# Redesigning a nanobody against a Porphyromonas DUF4810 protein

A glutamate on one helix of this target, a DUF4810 domain-containing protein from Porphyromonas, meets all three binding loops of the starting nanobody. Every structure and effect described here comes from comparing computer predictions, not from measurement.

Target: MRHLYPVRGVLCALGALLLSSCATTPSLYGWGNYEATSYAVAKTPSEQNLQRLIQVYEELITHPKGTRQLPPPGICAEYGYLLIKQGKPEEGRKLLEREIALYPESSIFIQTLLKRLF

Starting nanobody: QVQLVESGGGLVQAGGSLRLSCAASGRNKRPKAMGWFRQAPGKEREIVGAIDEILESIYYADSVRGRVTISRDYAQNTVYLQMNSLKPEDTAVYYCAARTGYVGTSGYEESDFDYWGQGTQVTVSS

The predicted pose of the binder on its target:
């Protein structure tokens, strides 16, 4: 009487478990529609495309996703700069300062930018 | 798609303090701005102050500056209005309001807010 060890069955089960583990890689930040929307503005700088990008900025700031639950790096700075260019310098300054608060490593760059703009 | 419920109103003597609360519930608990308005008898509704969640800034109307503080508890989705040195002219119905739609800029006029609470009465006796 011979017993067959289910070695191949065990390897398939282990392989399936490993594949399942490799299928999930959570992102630090959720970018939503930023990439496509920012590209659309760069390609066709229309008022409609700009308004869509502003909506993306505001959503990323108020409903951040990703494991960090923070606005992604650069978003507050980019929206702040846009507000300055639109003639809203005090609002833009506040967003640039918020970028420093969220990402202190940006401090020297943002403070240099603030000096040039104000 | 946000419900706002004010609480903490009541009767207080002049010089006293009162803290109002506004609890937000529903689908959009983190609106882009939250504001406090008031309406005294026979007067138009006016801004008291607001917190802007985009700019992380707080606005106070000149009539209350230095006497009120707006704060937020993100875990409870609640905004507070702390009022100190109360005067009889602060007697009003106080409303919590929310801005949930696209803004593009900050603005604190009544028409800039799309959701409103029921109001809570504050009465300051002389």
């Amino acid at each position: 009487m011979r017993h067959l060890y289910p070695v191949r069955g065990v390897l398939c089960a282990l392989g399936a478990l490993l594949l399942s583990s490799c299928a999930t890689t959570p992102s630090l930040y959720g970018w939503g529609n930023y990439e496509a929307t920012s590209y659309a503005v760069a390609k066709t700088p229309s008022e409609q495309n700009l308004q869509r990008l502003i909506q993306v900025y505001e959503e990323l700031i108020t409903h951040p996703k990703g494991t960090r639950q923070l606005p992604p790096p650069g978003i507050c700075a980019e929206y702040g700069y846009l507000l300055i260019k639109q003639g809203k310098p005090e609002e833009g300054r506040k967003l640039l300062e918020r970028e420093i608060a969220l990402y202190p490593e940006s401090s020297i760059f943002i403070q240099t930018l603030l000096k040039r703009l104000f | 798609q946000v419900q706002l419920v004010e609480s903490g109103g009541g009767l207080v003597q002049a010089g006293g303090s009162l803290r109002l609360s506004c609890a937000a519930s529903g689908r959009n608990k983190r609106p882009k701005a939250m504001g406090w308005f008031r309406q005294a008898p026979g007067k138009e509704r006016e801004i008291v102050g607001a917190i802007d969640e985009i700019l992380e800034s707080i606005y106070y109307a000149d009539s209350v500056r230095g006497r009120v503080t707006i704060s937020r508890d993100y875990a409870q989705n609640t905004v507070y209005l702390q009022m100190n040195s109360l005067k009889p002219e602060d007697t009003a119905v106080y409303y919590c309001a929310a801005r949930t739609g696209y803004v593009g800029t900050s603005g604190y006029e009544e028409s800039d807010f799309d959701y409103w609470g029921q109001g809570t009465q504050v009465t300051v006796s002389s």

Numbering runs sequentially along each chain, with no antibody scheme. Target residues are marked as such, and all others belong to the nanobody.

That glutamate, target E58, forms a salt bridge with K32 in CDR1, touches I54 in CDR2 and hydrogen-bonds to the backbone of V103 and G104 in CDR3. CDR1 also reaches target H63 in a loop, while CDR2 lies against a helical stretch bearing target E91, K94, L95 and R98. Each design is built on the best one so far, called the baseline, and compared with it.

1. What does E110P do at a CDR3 position with no steady target contact? It is predicted to strengthen binding, and it joins the baseline. P110 makes no steady contact either, although K32 now touches target T62. Proline may restrict the loop's shape, but any effect appears indirect.

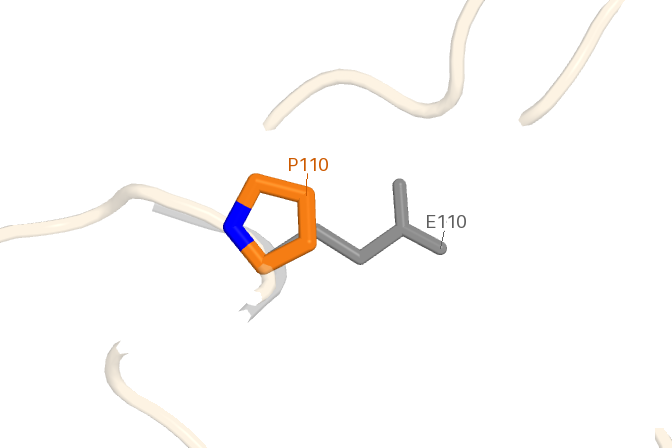
E110P, with no target residue near enough to draw; close-ups show old side chains in gray, new ones in orange and target residues in blue. Each close-up shows one of several predicted models, with close polar atoms joined by dashes; a bond that most other predictions lack is treated as absent in the text.

2. What follows from S57D/G104S, when S57 in CDR2 rests on target K94 and G104 grazes target I54, E58, Y79 and L83? The design scores far below the baseline and is dropped. It has no reliable pose, so its contacts cannot be read. Glycine may allow a close approach or backbone bend that serine does not, but the two swaps cannot be separated.

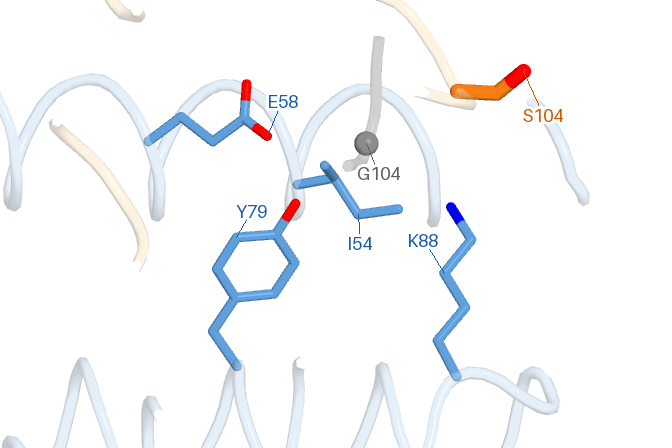
G104S beside target I54, E58, Y79 and K88.

3. How does L55Y fare in CDR2, where leucine lies against target E91, K94 and L95? Predicted affinity decreases, so leucine stays. Tyrosine touches the same residues and R30 gains contact with target H63, but neighboring I54 loses target Y79. The larger ring probably nudges the loop out of its fit.

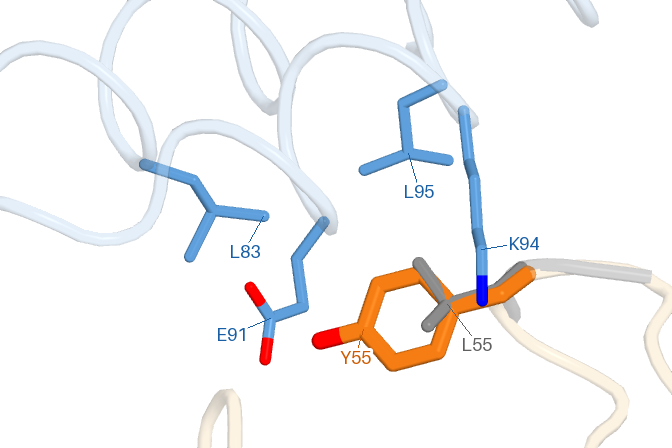
L55Y among target L83, E91, K94 and L95.

4. What about G101F/Y102F in CDR3, where G101 has no steady contact and Y102 touches target Q51, I54 and Q55? This is a better predicted binder and becomes the baseline. The pose shifts: F102 lies on target L83 and E91, T105 hydrogen-bonds to target E91, and R30 settles against target H63. Meanwhile K32 loses target T62, L55 loses target L95, and F101 has no steady partner. A ring without a hydroxyl may suit the nonpolar target L83, though neither swap is tested alone.

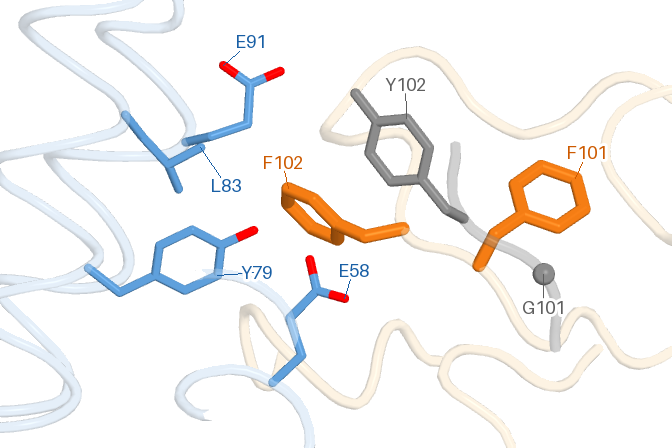
Y102F and G101F with target E58, Y79, L83 and E91, the old binder laid onto the new pose.

5. How does CDR2 respond to D52N/E53D, given that D52 has no steady contact and the backbone of E53 hydrogen-bonds to target R98? The pair is predicted to destabilize the complex greatly and is discarded. No dependable pose emerges. These modest chemical changes may disturb the loop's own shape, but the contacts do not explain the loss.

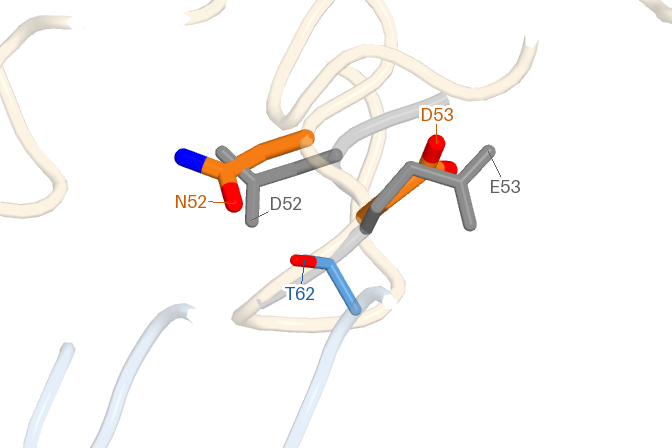
E53D and D52N near target T62.

6. What comes of K32Y/E56G/G104D, when K32 and E56 form salt bridges with target E58 and R98, respectively, and G104 brushes target E91? Predicted affinity falls sharply, and the baseline stands. The binder has no clear placement. Both charge pairs are removed and an acid is introduced near a target glutamate, so several causes are possible.

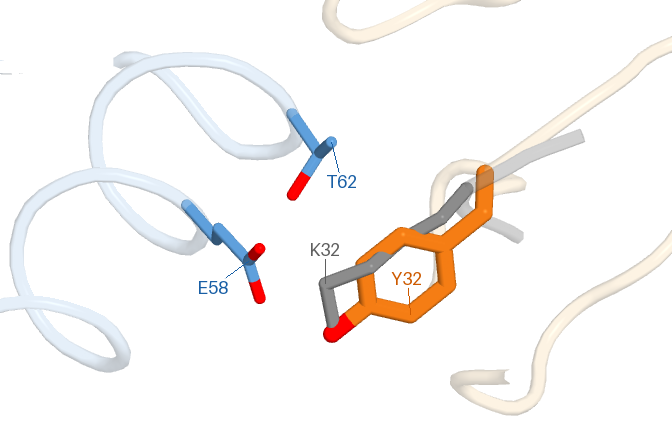
K32Y beside target E58 and T62.

7. Where does L55E/G104K/T105Y lead? L55 touches target E91 and K94, G104 skims target E91, and T105 hydrogen-bonds to that glutamate while resting on target E90 and K94. The result is a far poorer predicted binder, with no trustworthy pose, and is set aside. Two bulky side chains may crowd CDR3, and position 55 may tolerate charge badly.

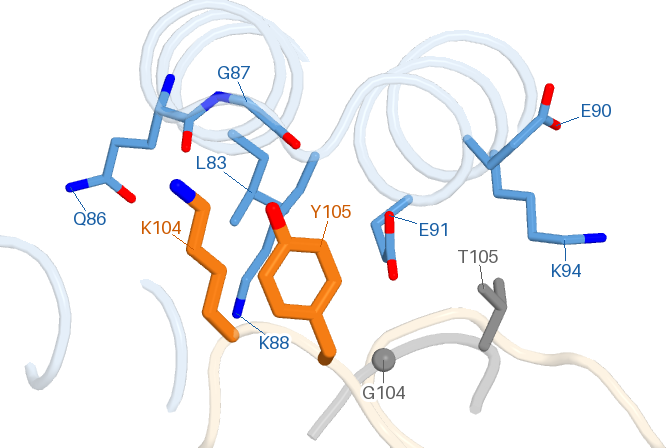
T105Y and G104K near target K88, E90, E91 and K94, the variant laid onto the earlier design's pose.

8. What happens with L55T/E56V, replacing the leucine on target E91 and K94 and the glutamate paired with target R98? The design scores well below the baseline, a large loss, and is not kept. Its pose is uncertain. Threonine offers less nonpolar surface than leucine and valine carries no charge, but this design cannot show which matters.

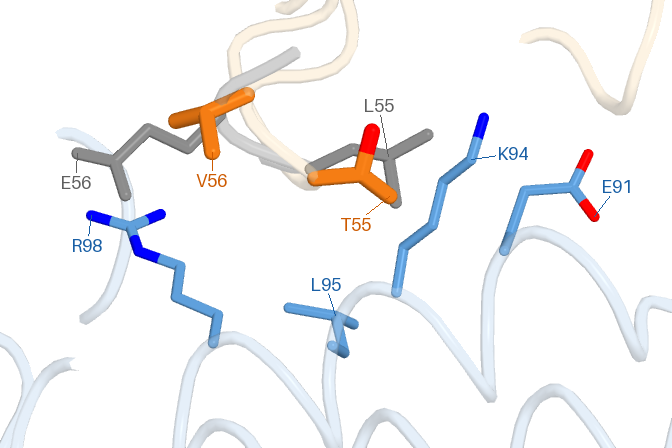
L55T and E56V with target E91, K94, L95 and R98.

9. How does E53T/L55E/T105S compare, changing the residues that meet target R98, target E91 and K94, and target E90, E91 and K94, respectively? It is predicted to weaken binding severely and is dropped, with no settled pose. Serine retains a hydroxyl, so suspicion leans toward the CDR2 swaps, without proof.

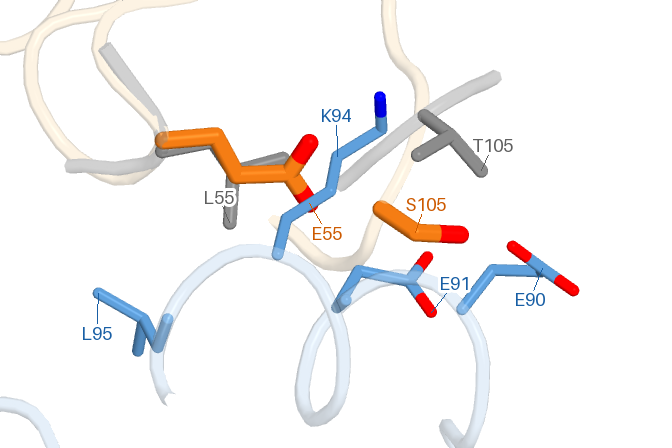
L55E and T105S near target E90, E91, K94 and L95, the variant laid onto the earlier design's pose.

10. What is the effect of R30N/E53D/F102V, where R30 rests on target H63, E53 bonds to target R98 through its backbone, and F102 covers target L83 and E91? Predicted affinity decreases steeply, leaving the baseline unchanged. No reliable pose is found. All three side chains shrink, and valine may not span what the ring covers, though E53D also appears in design 5.

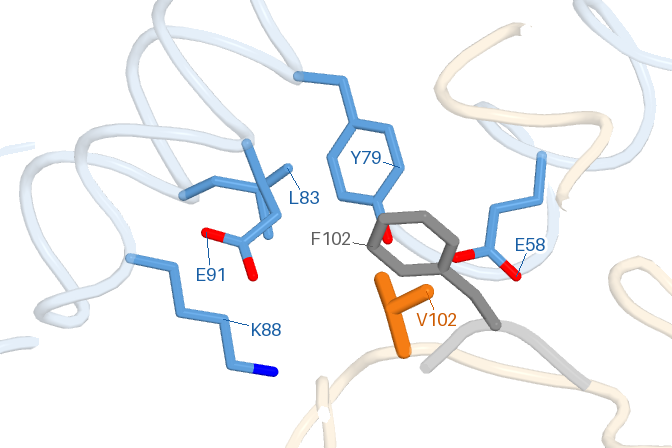
F102V among target E58, Y79, L83, K88 and E91.

11. What does CDR2 make of E53L/L55F, at the backbone bond to target R98 and the contact with target E91 and K94? The swaps are predicted to destabilize the complex heavily and are rejected. The pose is unresolved. Phenylalanine may be too bulky, as tyrosine seems to be in design 3, and losing the glutamate may add to the cost.

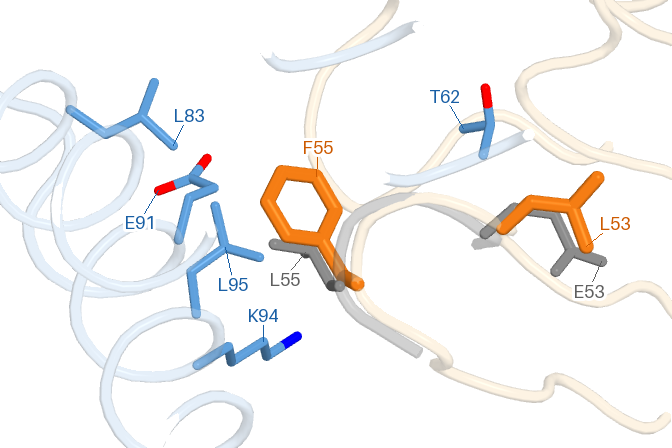
L55F and E53L with target T62, L83, E91, K94 and L95.

12. How about K32Y/L55R/T105N, when K32 pairs with target E58, L55 touches target E91 and K94, and T105 hydrogen-bonds to target E91? This design scores far below the baseline and goes no further. It lacks a credible pose. Arginine could pair with target E91 but could also repel target K94, and the other swaps cloud any explanation.

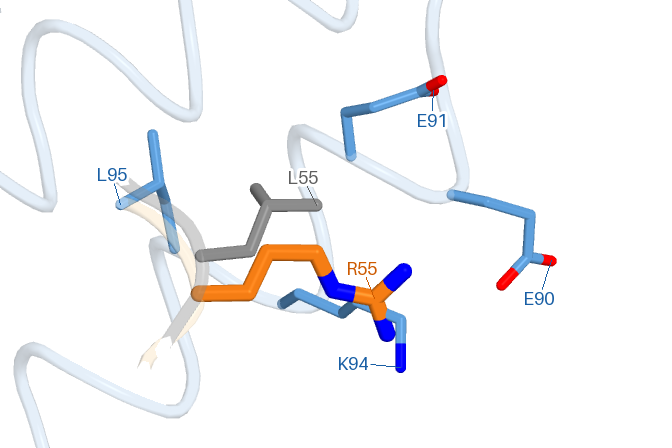
L55R near target E90, E91, K94 and L95, the variant laid onto the earlier design's pose.

13. What results from R30L/K32N/E56W, which replaces the arginine on target H63 and the salt-bridge partners of target E58 and R98? It is a much poorer predicted binder and is discarded. With no firm pose to inspect, altered CDR1 contacts and the bulk of tryptophan both remain plausible causes.

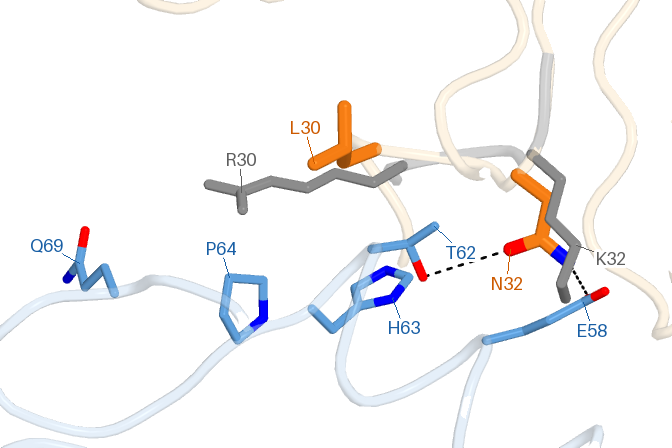
R30L and K32N near target E58, T62 and H63.

14. What does T105P change, given that threonine touches target E90, E91 and K94 and bonds to target E91 through both backbone and side chain? It is predicted to weaken binding, so threonine stays. The pose shifts, and P105 touches target L83 instead. F102 loses target L83 and E91, while L55 regains target L95. Proline has neither a hydroxyl nor a backbone NH, which probably costs this pose its hold on the glutamate.

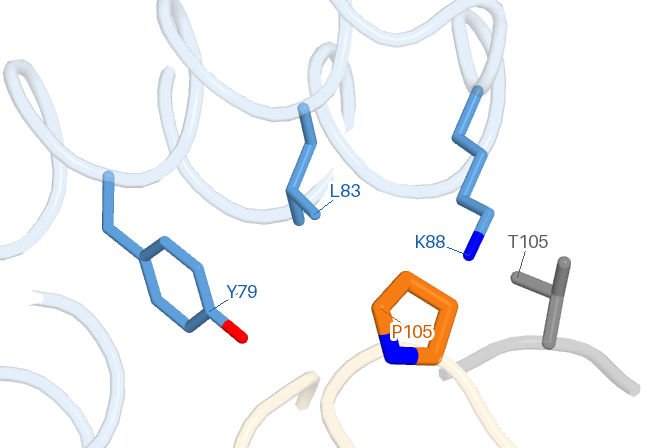
T105P with target Y79, L83 and K88, the old binder laid onto the new pose.

15. How does I54P/F102T/G104P turn out? I54 nestles among target E58, I61, T62, Y79 and L95, with a backbone bond to target R98; F102 covers target L83 and E91, and G104 grazes the latter. Predicted affinity drops greatly, no dependable pose remains, and the design is abandoned. Two prolines may distort the loops while two nonpolar contacts shrink.

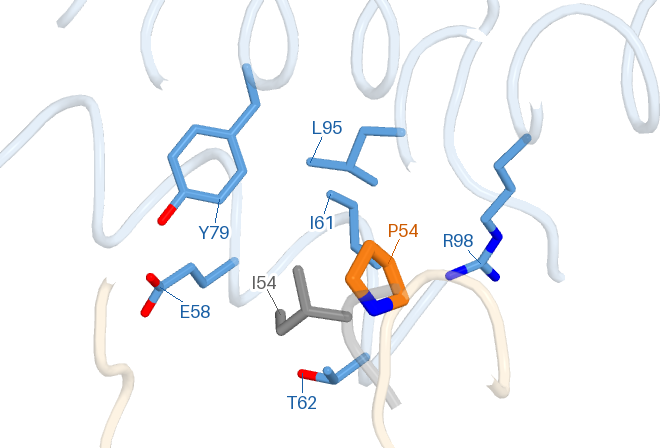
I54P among target E58, I61, T62, Y79, L95 and R98, the variant laid onto the earlier design's pose.

16. What follows from K32P/A33I/V103N, where K32 pairs with target E58, A33 has no steady contact, and V103 only brushes target K88 and E91? The design scores far above the baseline and replaces it. P32 touches target T62, I33 has no steady contact, and the backbone of N103 hydrogen-bonds to target E58 and K88. F101 gains target I54 and Q55, and L55 regains target L95. On the other side, I54 loses target T62, F102 loses target L83, and T105 loses its backbone bond to target E91. The swaps may together seat CDR3 better, and the K32 salt bridge proves dispensable in this setting.

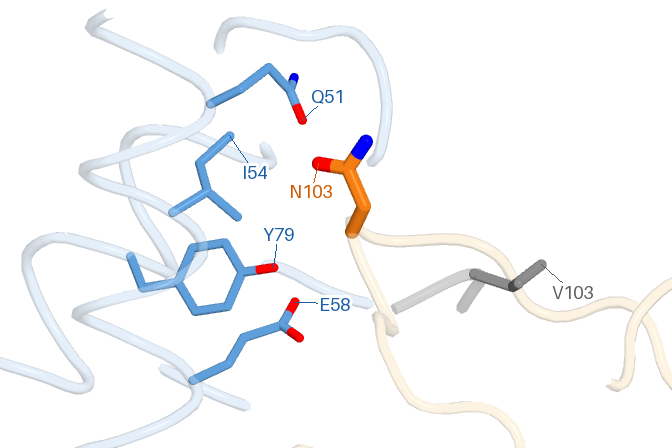
V103N with target Q51, I54, E58 and Y79, the old binder laid onto the new pose.

17. What does K29Y/I54R/F101L do, when K29 skims target H63, I54 sits on target E58, I61 and L95, and F101 lies along target I54, Q55 and E58? It is predicted to weaken binding greatly and is not adopted. The pose is unreliable. A likely problem is arginine's charge in a largely nonpolar patch near target R98, though losing the ring at 101 may contribute.

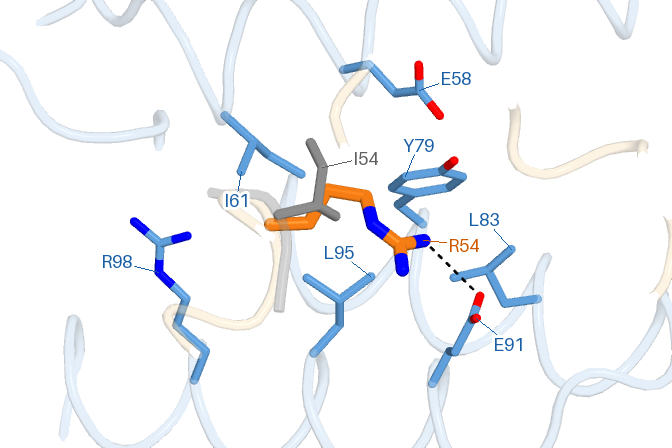
I54R among target E58, I61, Y79, L95 and R98.

18. How does E56V/S57D/G107N fare, with E56 salt-bridged to target R98 and neither S57 nor G107 in steady contact? It is predicted to stabilize the complex and becomes the baseline. V56 still rests on target R98, D57 forms a salt bridge with target K94, and N107 has no steady contact. The new charge pair may offset the lost one. E56V and S57D also appear in designs 8 and 2, which suggests that those losses stem from the accompanying swaps or the earlier background.

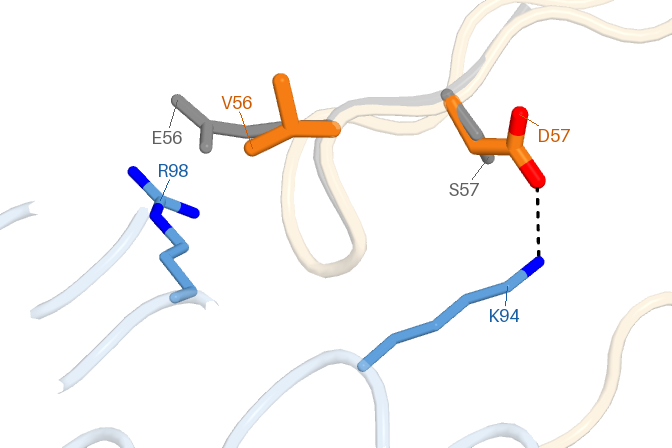
E56V and S57D beside target K94 and R98.

Design 18 is the best overall. It carries K32P/A33I/E56V/S57D/G101F/Y102F/V103N/G107N/E110P and scores far above the starting nanobody, with a confidently predicted interface.

Final nanobody: QVQLVESGGGLVQAGGSLRLSCAASGRNKRPPIMGWFRQAPGKEREIVGAIDEILVDIYYADSVRGRVTISRDYAQNTVYLQMNSLKPEDTAVYYCAARTFFNGTSNYEPSDFDYWGQGTQVTVSS

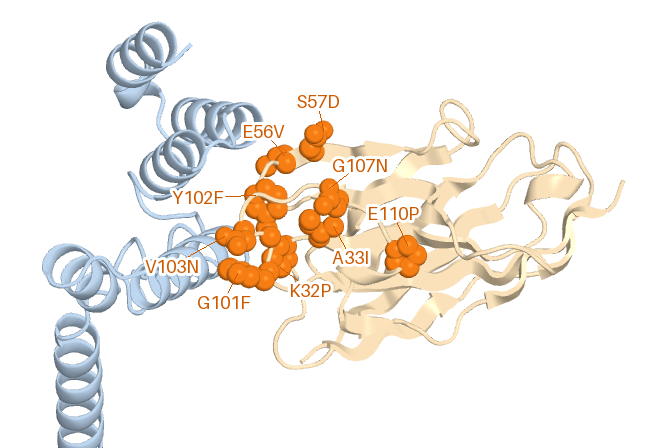
The final complex, with the target in pale blue, the binder in pale orange and side chains that differ from the start as orange spheres.

So what does this target want from a binder? The predictions favor a nonpolar center in CDR2, with I54 on target E58, I61 and L95, and L55 on target E91, K94 and L95. Beside it, the backbone at 53 and 54 bonds to target R98, V56 rests on that arginine, and an acid at 57 pairs with target K94.

In CDR3 they favor phenylalanines at 101, along target Q51, I54, Q55 and E58, and at 102, on target Y79 and E91. Target E58 is held by backbone bonds from F102 and N103 rather than a salt bridge, and N103 also reaches target K88. In CDR1, N28 and R30 hold target H63.

The clearest things to avoid are tyrosine at 55 and, at least in the pose where it is tried, proline at 105, since each lowers predicted affinity alone. Every design that replaces E53, I54, L55 or G104 scores lower, so the predictions favor keeping them, although most of that evidence comes from combined swaps.